User: The target is cytotoxic T-lymphocyte protein 4 from Pipridae: MLSILVTMGFLCTATASAEVMEVTQPAMVLANRQGVASLVCTYKHIGNAKEIRVTLLKQTGDGFTEICAATYTSELKTFRVEAVMQCHISPGRNNVTLTLAGLQASDTGLYVCKMERMYPPPYFTNMGNGTHLYVIDKEKTMSYYWSLCENAF

The starting nanobody is: QVQLQESGGGLVQAGGSLRLSCAASGRTSSIIWIGWFRQAPGKEREFVATVSLRLGSIVYADFVKGRFTLSRDNAKNMVYLQMNSLKPEDTAVYYCGALAPYIYGGIRKAKDYWGQGTQVTVSS

Computed backbone of the complex, before any changes:
Amino acid sequence: MLSILVTMGFLCTATASAEVMEVTQPAMVLANRQGVASLVCTYKHIGNAKEIRVTLLKQTGDGFTEICAATYTSELKTFRVEAVMQCHISPGRNNVTLTLAGLQASDTGLYVCKMERMYPPPYFTNMGNGTHLYVIDKEKTMSYYWSLCENAF
Amino acid sequence: QVQLQESGGGLVQAGGSLRLSCAASGRTSSIIWIGWFRQAPGKEREFVATVSLRLGSIVYADFVKGRFTLSRDNAKNMVYLQMNSLKPEDTAVYYCGALAPYIYGGIRKAKDYWGQGTQVTVSS
């Protein structure tokens, strides 16, 4: 919005703004013992979209890495699935659930939902504030128990 | 990445017809949707008609009311807008527009691509 203040002959003009798509995601998720975590991304104000794309991004240094993505229709059918790990994407009416599997401790980090209205026009996109995903290192725990057994003998 | 070129605009009397053409070139296989928009002086660009190249569905703006028909020739990478029963209110610059992916910094993004526009003037 560009506002021009009325001072000494200038006019302040209010511009009507359209509602911006909102994307919401949980602040934190813990992976279970099987290395599985589910993340629900909720969105508002997408309008009459017939084609929507969800992308899950992981913060890596100064930027992001795409973890998984899918496009889905208003009938909730998915296509163009891309993933660098086990990722199941289950769309709903105003949300999408992303389930990550095979998680290891190195997968701990900040994950951001990006939602895109692909069709019909207009195209627009937004991102959530991010979810901190925590994954506990189970292999270190098992190795520790084995070591205790060996030392007792 | 994608280039769009319109043709077919001109001056026509109310009730007349025109056919607009849009030639797409470049990375045309990546186009998500393509279609027509228009902009009258002092107004924002508004949606007229599009087709999803992934879904095959065509969407028209409500004001079209069956007067305009969008079609494609896939072999020639052409999109057409047949405009019938034209009204003075249809006077505008008509743009071919498309959505397609592009890569920036290793991240796939999408952006709108636009032609330079073609003037349609409907006299009363």
């Amino acid at each position: 919005m560009l506002s021009i203040l009325v001072t000494m002959g200038f006019l302040c003009t209010a511009t009507a703004s359209a509602e911006v798509m909102e994307v919401t995601q949980p602040a934190m998720v813990l992976a279970n013992r099987q290395g599985v975590a589910s993340l629900v991304c909720t969105y508002k104000h997408i309008g009459n979209a017939k084609e929507i794309r969800v992308t899950l991004l992981k913060q890596t240094g100064d930027g992001f890495t795409e973890i998984c993505a899918a496009t889905y229709t208003s009938e909730l059918k998915t296509f163009r699935v891309e993933a660098v790990m086990q990722c199941h994407i289950s769309p709903g009416r105003n949300n999408v659930t992303l389930t990550l599997a095979g998680l290891q401790a190195s997968d701990t980090g900040l994950y951001v939902c990006k939602m895109e209205r692909m069709y019909p026009p207009p195209y627009f996109t937004n991102m959530g504030n991010g979810t901190h995903l925590y994954v506990i290192d189970k292999e270190k725990t098992m190795s520790y128990y084995w070591s205790l057994c060996e030392n007792a003998f | 990445q994608v280039q769009l070129q319109e043709s077919g605009g001109g001056l026509v009397q109310a009730g007349g017809s025109l056919r607009l053409s849009c030639a797409a070139s470049g990375r045309t296989s990546s186009i998500i949707w393509i279609g027509w928009f228009r902009q009258a002086p002092g107004k924002e660009r508004e949606f007229v008609a599009t087709v999803s190249l992934r879904l095959g569905s065509i969407v028209y703006a409500d004001f079209v009311k069956g007067r305009f028909t969008l079609s494609r020739d896939n072999a020639k990478n052409m999109v057409y807008l047949q405009m019938n029963s034209l009204k003075p209110e249809d006077t505008a610059v008509y743009y071919c527009g498309a959505l397609a992916p592009y890569i920036y910094g290793g991240i796939r993004k999408a952006k709108d691509y636009w032609g330079q526009g073609t003037q349609v003037t409907v006299s009363s």

Where do they meet?

Model: The nanobody's CDR1, CDR2 and framework gather around target M118, Y119 and P121. CDR2 also reaches target K50, E51, F79 and R80, while CDR3 meets target Y123 and a charged patch including R53, E66 and E82. Numbering is sequential along each chain, with no antibody scheme. All structures and binding changes here are computed, not measured.

User: Binder L55, in CDR2, rests against target K50 and F79. Might the L55->I variant be expected to bind more poorly?

Model: No; it should bind better, and it becomes the current lead. I55 keeps target F79 and trades K50 for E51, while binder R54 loses its salt bridge to that glutamate. The branched side chain may settle differently here, but the contacts do not clearly explain the gain.

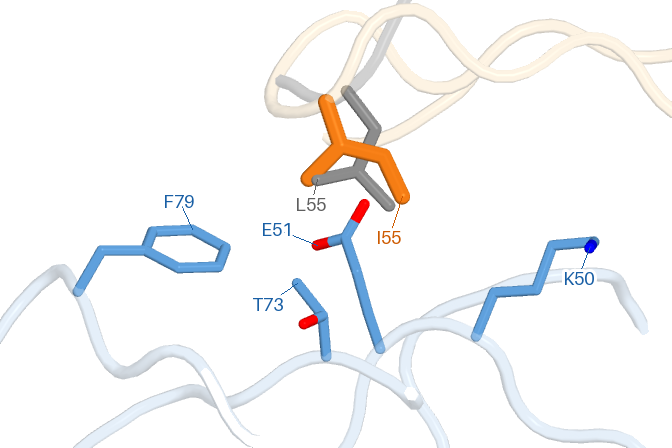
L55->I beside target K50, E51 and F79, with the old side chain gray, the new one orange and target residues blue. Throughout, dashed lines are the polar contacts of just the one model drawn; some don't hold up in repeat predictions, and the text doesn't count them.

User: Binder S52, in CDR2, hydrogen-bonds to target E51 and lies against Y119, with a backbone hydrogen bond there too. Binder A110, in CDR3, touches target Y123. Evaluate S52->Y + A110->V against the current lead.

Model: It probably underperforms by a wide margin. No reliable bound arrangement emerges. Tyrosine may be too bulky for the serine's place, although either mutation could be responsible.

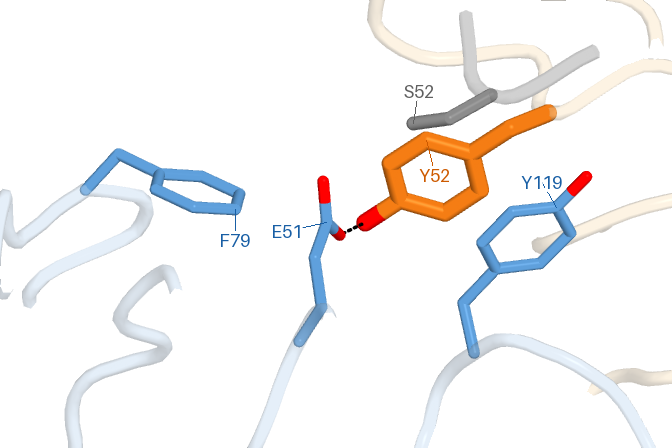
S52->Y with target E51, F79 and Y119.

User: Binder K111, in CDR3, has no stable contact with the target. Is K111->E likely to harm binding?

Model: Yes, it is likely harmful, so K111 stays. The glutamate finds no steady partner either. Elsewhere, binder R108 gains a salt bridge to target E66 and binder R54 loses contact with target F79. The charge reversal may act indirectly, but the cause is unclear.

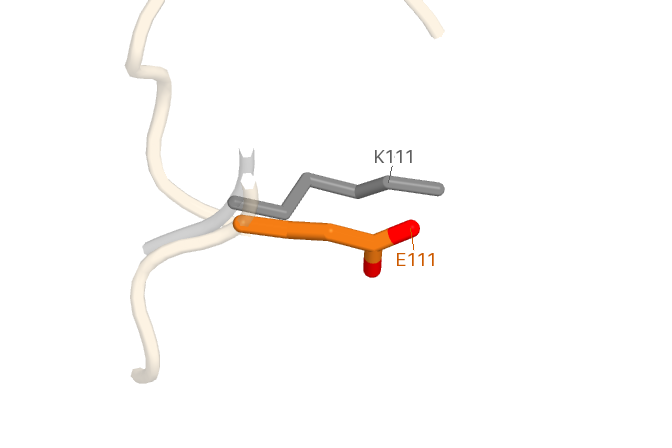
K111->E, with no target residue near enough to draw.

User: Binder R54, in CDR2, touches target F79 and the similarly charged R80. Binder I107, in CDR3, leans on target F64. Might R54->M + I107->N be expected to weaken binding?

Model: No; binding should be similar, and the current lead stands. M54 lies against target E51, F79 and R80 without the charge conflict, while N107 only grazes target F64. Relief from repulsion may offset the loss of hydrophobic contact.

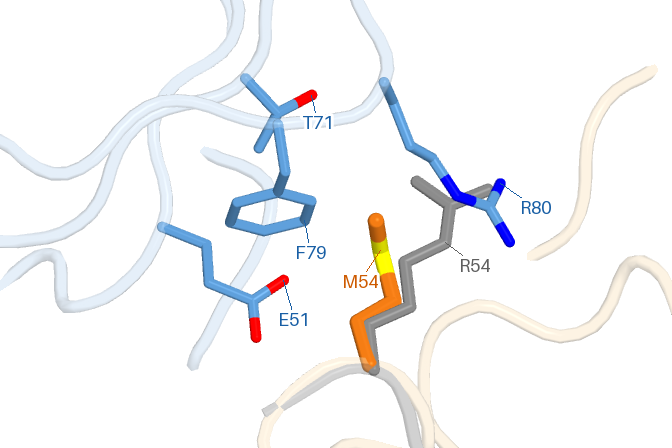
R54->M with target E51, F79 and R80.

User: Binder R108, in CDR3, sits near target R53, forms a salt bridge with E82 and has backbone hydrogen bonds with E66 and K114. Binder S52 holds target E51 and Y119. How does S52->R + R108->A compare with the current lead?

Model: It probably falls far short, and the binder cannot be placed with confidence. Alanine cannot keep the salt bridge, and arginine may crowd position 52. The two effects cannot be separated.

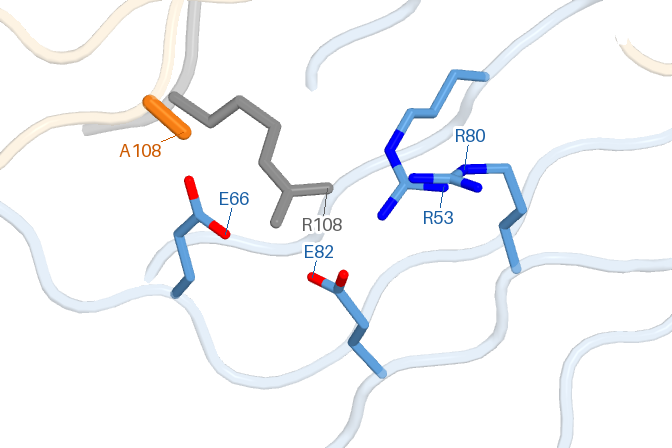
R108->A, overlaid on the earlier design's pose, with target R53, E66, R80 and E82.

User: Binder I55 contacts target E51 and F79, and binder I107 contacts target F64. Is I55->D + I107->V likely to be harmful?

Model: Yes, likely very harmful, with no dependable model of the complex. Aspartate would put a negative charge beside target E51 and an aromatic ring, which seems unfavorable. Shortening binder residue 107 may also contribute.

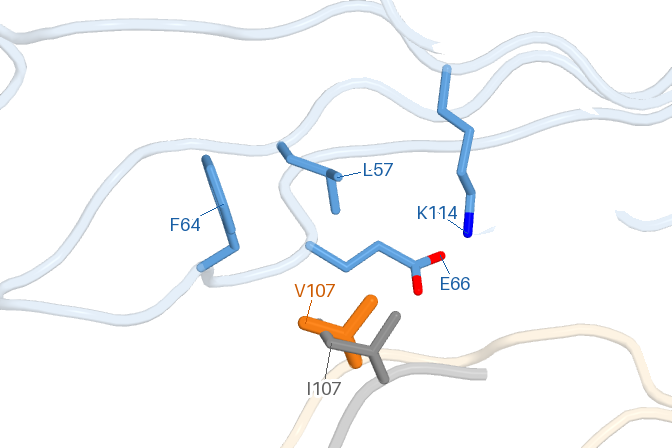
I107->V with target L57, F64, E66 and K114.

User: In CDR2, binder V51 only brushes target Y119, while its neighbor S52 bonds with target E51 and Y119. Might V51->F + S52->T bind more poorly?

Model: Yes, much poorer binding is expected, and no convincing pose is found. All three variants replacing S52 enlarge it and fare badly, suggesting that space there is tight. Each carries a second mutation, however, and here the bulky phenylalanine could distort CDR2.

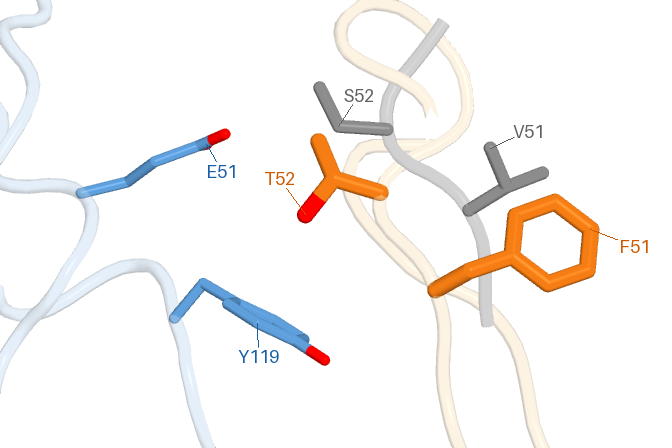
V51->F + S52->T with target E51 and Y119.

User: Binder I103, in CDR3, makes no lasting target contact. Evaluate how I103->Y affects the binder.

Model: It probably matches the current lead, which is kept. Tyrosine makes no lasting contact either, so its ring and hydroxyl apparently add nothing to the interface.

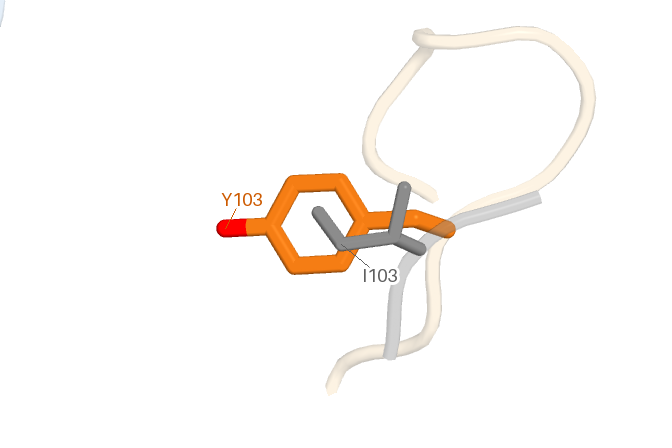
I103->Y, with no target residue within drawing range.

User: Binder I58, in CDR2, has only a glancing contact with target Y119. Is I58->K likely to hurt binding?

Model: Yes, it likely does, so I58 stays. Lysine touches target Y119 just as lightly, but binder framework residue F47 loses its contact with target P121. Isoleucine may help support the surrounding binding surface.

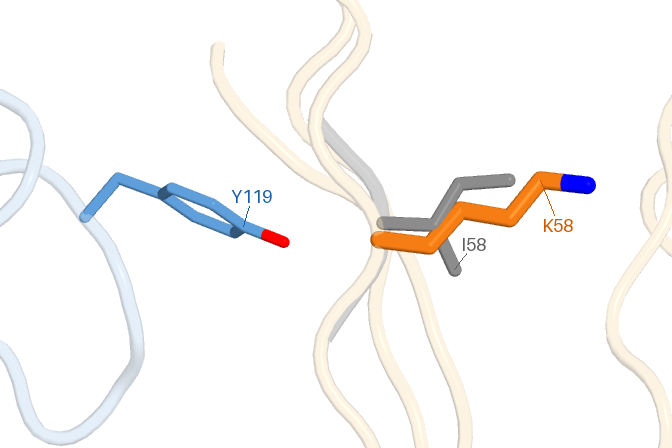
I58->K beside target Y119.

User: Binder R54 lies against target F79 and R80, and binder A110 against target Y123. Might R54->Q + A110->R be expected to bind more poorly?

Model: No; this variant should bind better, and it becomes the current lead. Q54 keeps both contacts and hydrogen-bonds to target R80. R110 stretches across target E116, M118 and Y123, forming a salt bridge with E116 despite the nearby positive R53 and K114. Some contacts go, including binder I107 with target F64 and binder R108's backbone bond with target E66. Broader coverage at 110 and less repulsion at 54 plausibly outweigh these losses, though neither mutation can take sole credit.

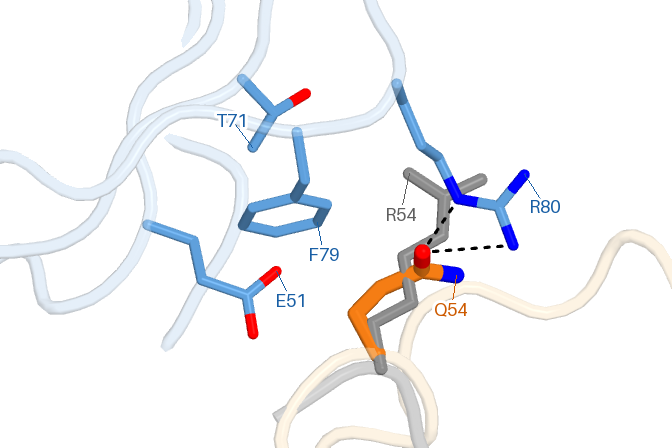
R54->Q with target E51, F79 and R80.

User: Binder I55 still rests on target E51 and F79. Evaluate the reversion I55->L against the current lead.

Model: It probably performs about the same, and I55 is retained. Leucine touches the same two residues, and binder I107 regains target F64. Isoleucine's earlier advantage therefore seems to depend on its surroundings.

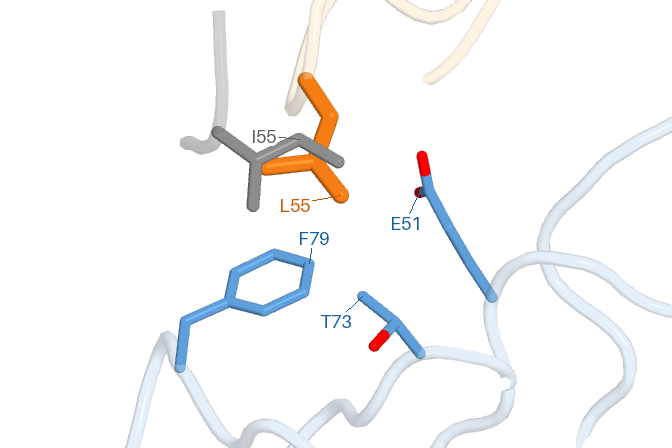
I55->L with target E51, T73 and F79.

User: In CDR3, binder P101 has no steady partner, while binder R110 covers target E116, M118 and Y123, close to R53 and K114. Is P101->E + R110->Y likely to be harmful?

Model: No, it is likely beneficial, and both mutations join the current lead. E101 forms a salt bridge with target R80. Y110 gives up the bridge to target E116 but keeps the packing, and it also lies against and hydrogen-bonds to target R53. Binder I107 picks up target F64 and T65, and binder R108 recovers its backbone bond to target E66, though binder L99 leaves target M118. Both mutations plausibly suit the target's arginines, one by adding a negative charge and the other by removing a positive one.

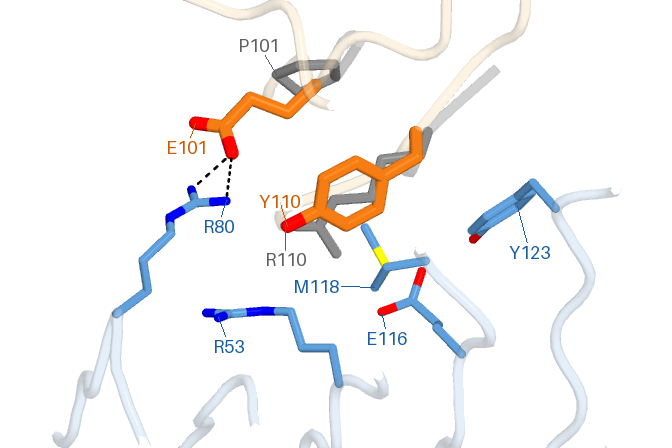
P101->E + R110->Y with target R53, R80, E116, M118 and Y123.

User: Binder Q54 now touches just target F79, and binder I55 touches target E51 and F79. Might Q54->A + I55->T weaken binding?

Model: No; binding should be similar, so the current lead is unchanged. Both smaller residues preserve those contacts, and T55 adds a hydrogen bond to target E51. At target Y119, binder T50 gains packing while binder S52 loses its backbone bond. Positions 54 and 55 appear to accept several uncharged side chains.

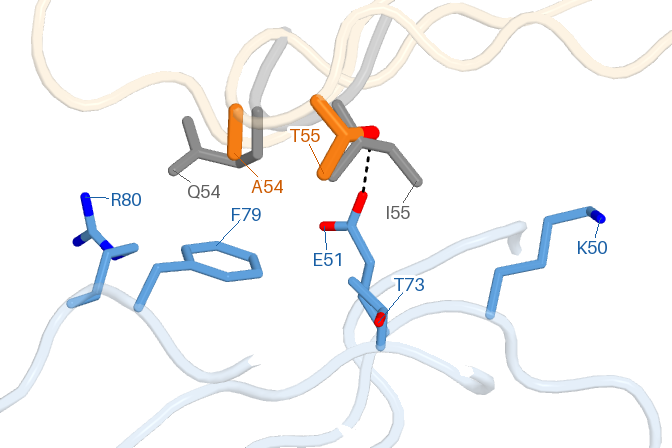
Q54->A + I55->T with target K50, E51, F79 and R80.

User: Binder Y110 hydrogen-bonds to target R53 and covers R53, E116, M118 and Y123. How does Y110->H compare with the current lead?

Model: It probably comes out level, and Y110 stays. Histidine keeps target M118 and Y123 and hydrogen-bonds to E116 instead of R53. A smaller polar ring seems able to do a comparable job.

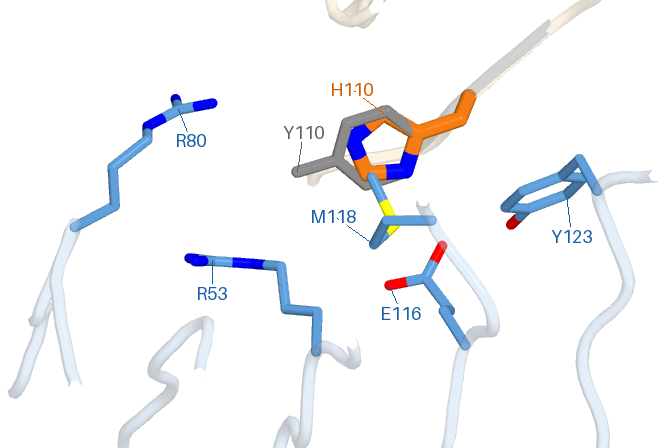
Y110->H with target R53, E116, M118 and Y123.

User: Binder G106, in CDR3, skims target E66, and binder Y110 spans target R53, E116, M118 and Y123. Is G106->A + Y110->E likely to harm binding?

Model: Yes, it is likely harmful, and neither mutation is kept. A106 has no stable contact. E110 retains target M118 and Y123 and hydrogen-bonds to the latter, but it loses target R53 and sits near the negative E116. Repulsion is a plausible cause, although replacing glycine could also strain the loop.

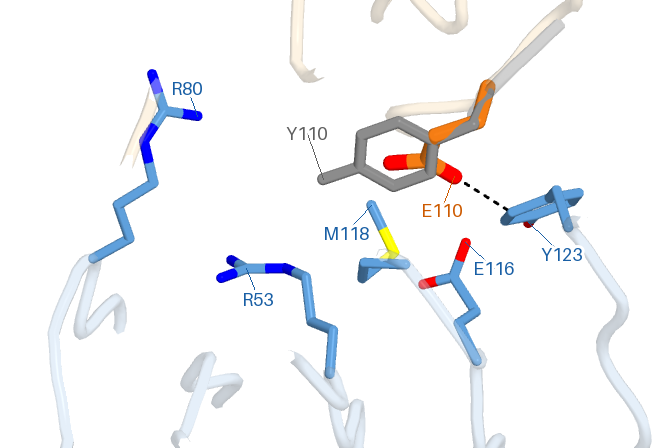
Y110->E with target R53, E116, M118 and Y123.

User: Binder W33, in CDR1, lies against target Y119 and P121 and hydrogen-bonds to the M118 backbone. Binder S57, in CDR2, has a backbone hydrogen bond with target Y119. Might W33->N + S57->Y bind more poorly?

Model: Yes, far poorer binding is expected, so the variant is dropped. Both hydrogen bonds survive, and Y57 touches target K50 and Y119. However, binder residues 33, 37 and 50 all lose target P121, and binder I32 loses target M118. N33 now meets target F10, and binder F37 meets target M8, G9 and F10. This suggests a rearranged interface, caused by losing the tryptophan ring, adding bulk at 57, or both.

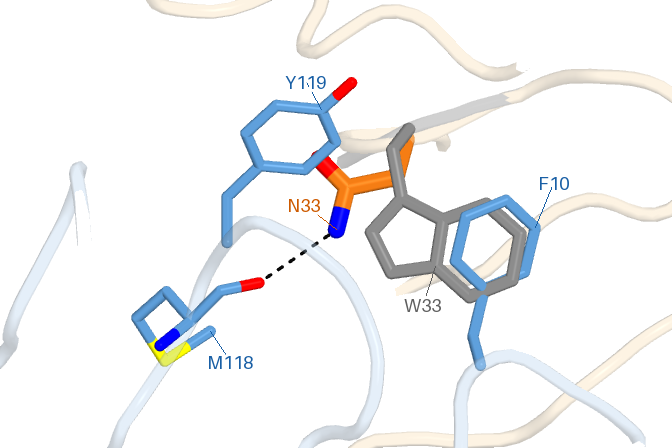
W33->N, with the old binder overlaid on the new pose, beside target F10, M118 and Y119.

User: Which design comes out best overall?

Model: The one carrying R54->Q + L55->I + P101->E + A110->Y. It is predicted to bind far better than the start, with a confidently modelled interface.

Its sequence is: QVQLQESGGGLVQAGGSLRLSCAASGRTSSIIWIGWFRQAPGKEREFVATVSLQIGSIVYADFVKGRFTLSRDNAKNMVYLQMNSLKPEDTAVYYCGALAEYIYGGIRKYKDYWGQGTQVTVSS

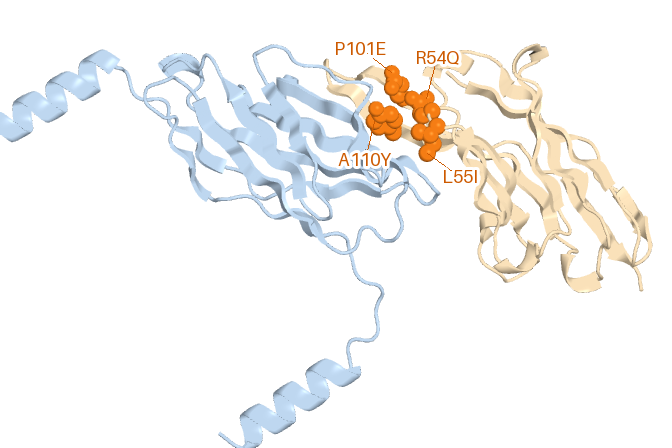
The whole final complex, with the target pale blue, the binder pale orange and side chains that differ from the start as orange spheres.

User: What does this target want from a binder?

Model: The predictions favor a hydrophobic, aromatic cradle for target M118, Y119 and P121, built from binder I32, W33, F37, F47 and V59. The binder's small polar T50, S52 and S57 add hydrogen bonds with target Y119.

Around that core, they favor uncharged binder residues at 54 and 55 against target F79. In CDR3, they favor a glutamate at 101 facing target R80, together with a polar ring, tyrosine or histidine, at 110 over target M118 and Y123. Binder I107 supplies hydrophobic contact with target F64, and binder R108 pairs with target E82.

They disfavor K111->E and I58->K, even though those positions make little or no target contact. It also looks best to avoid enlarging binder S52, shrinking W33 or R108, or placing acidic residues at 55 or 110, though those warnings rest on paired mutations.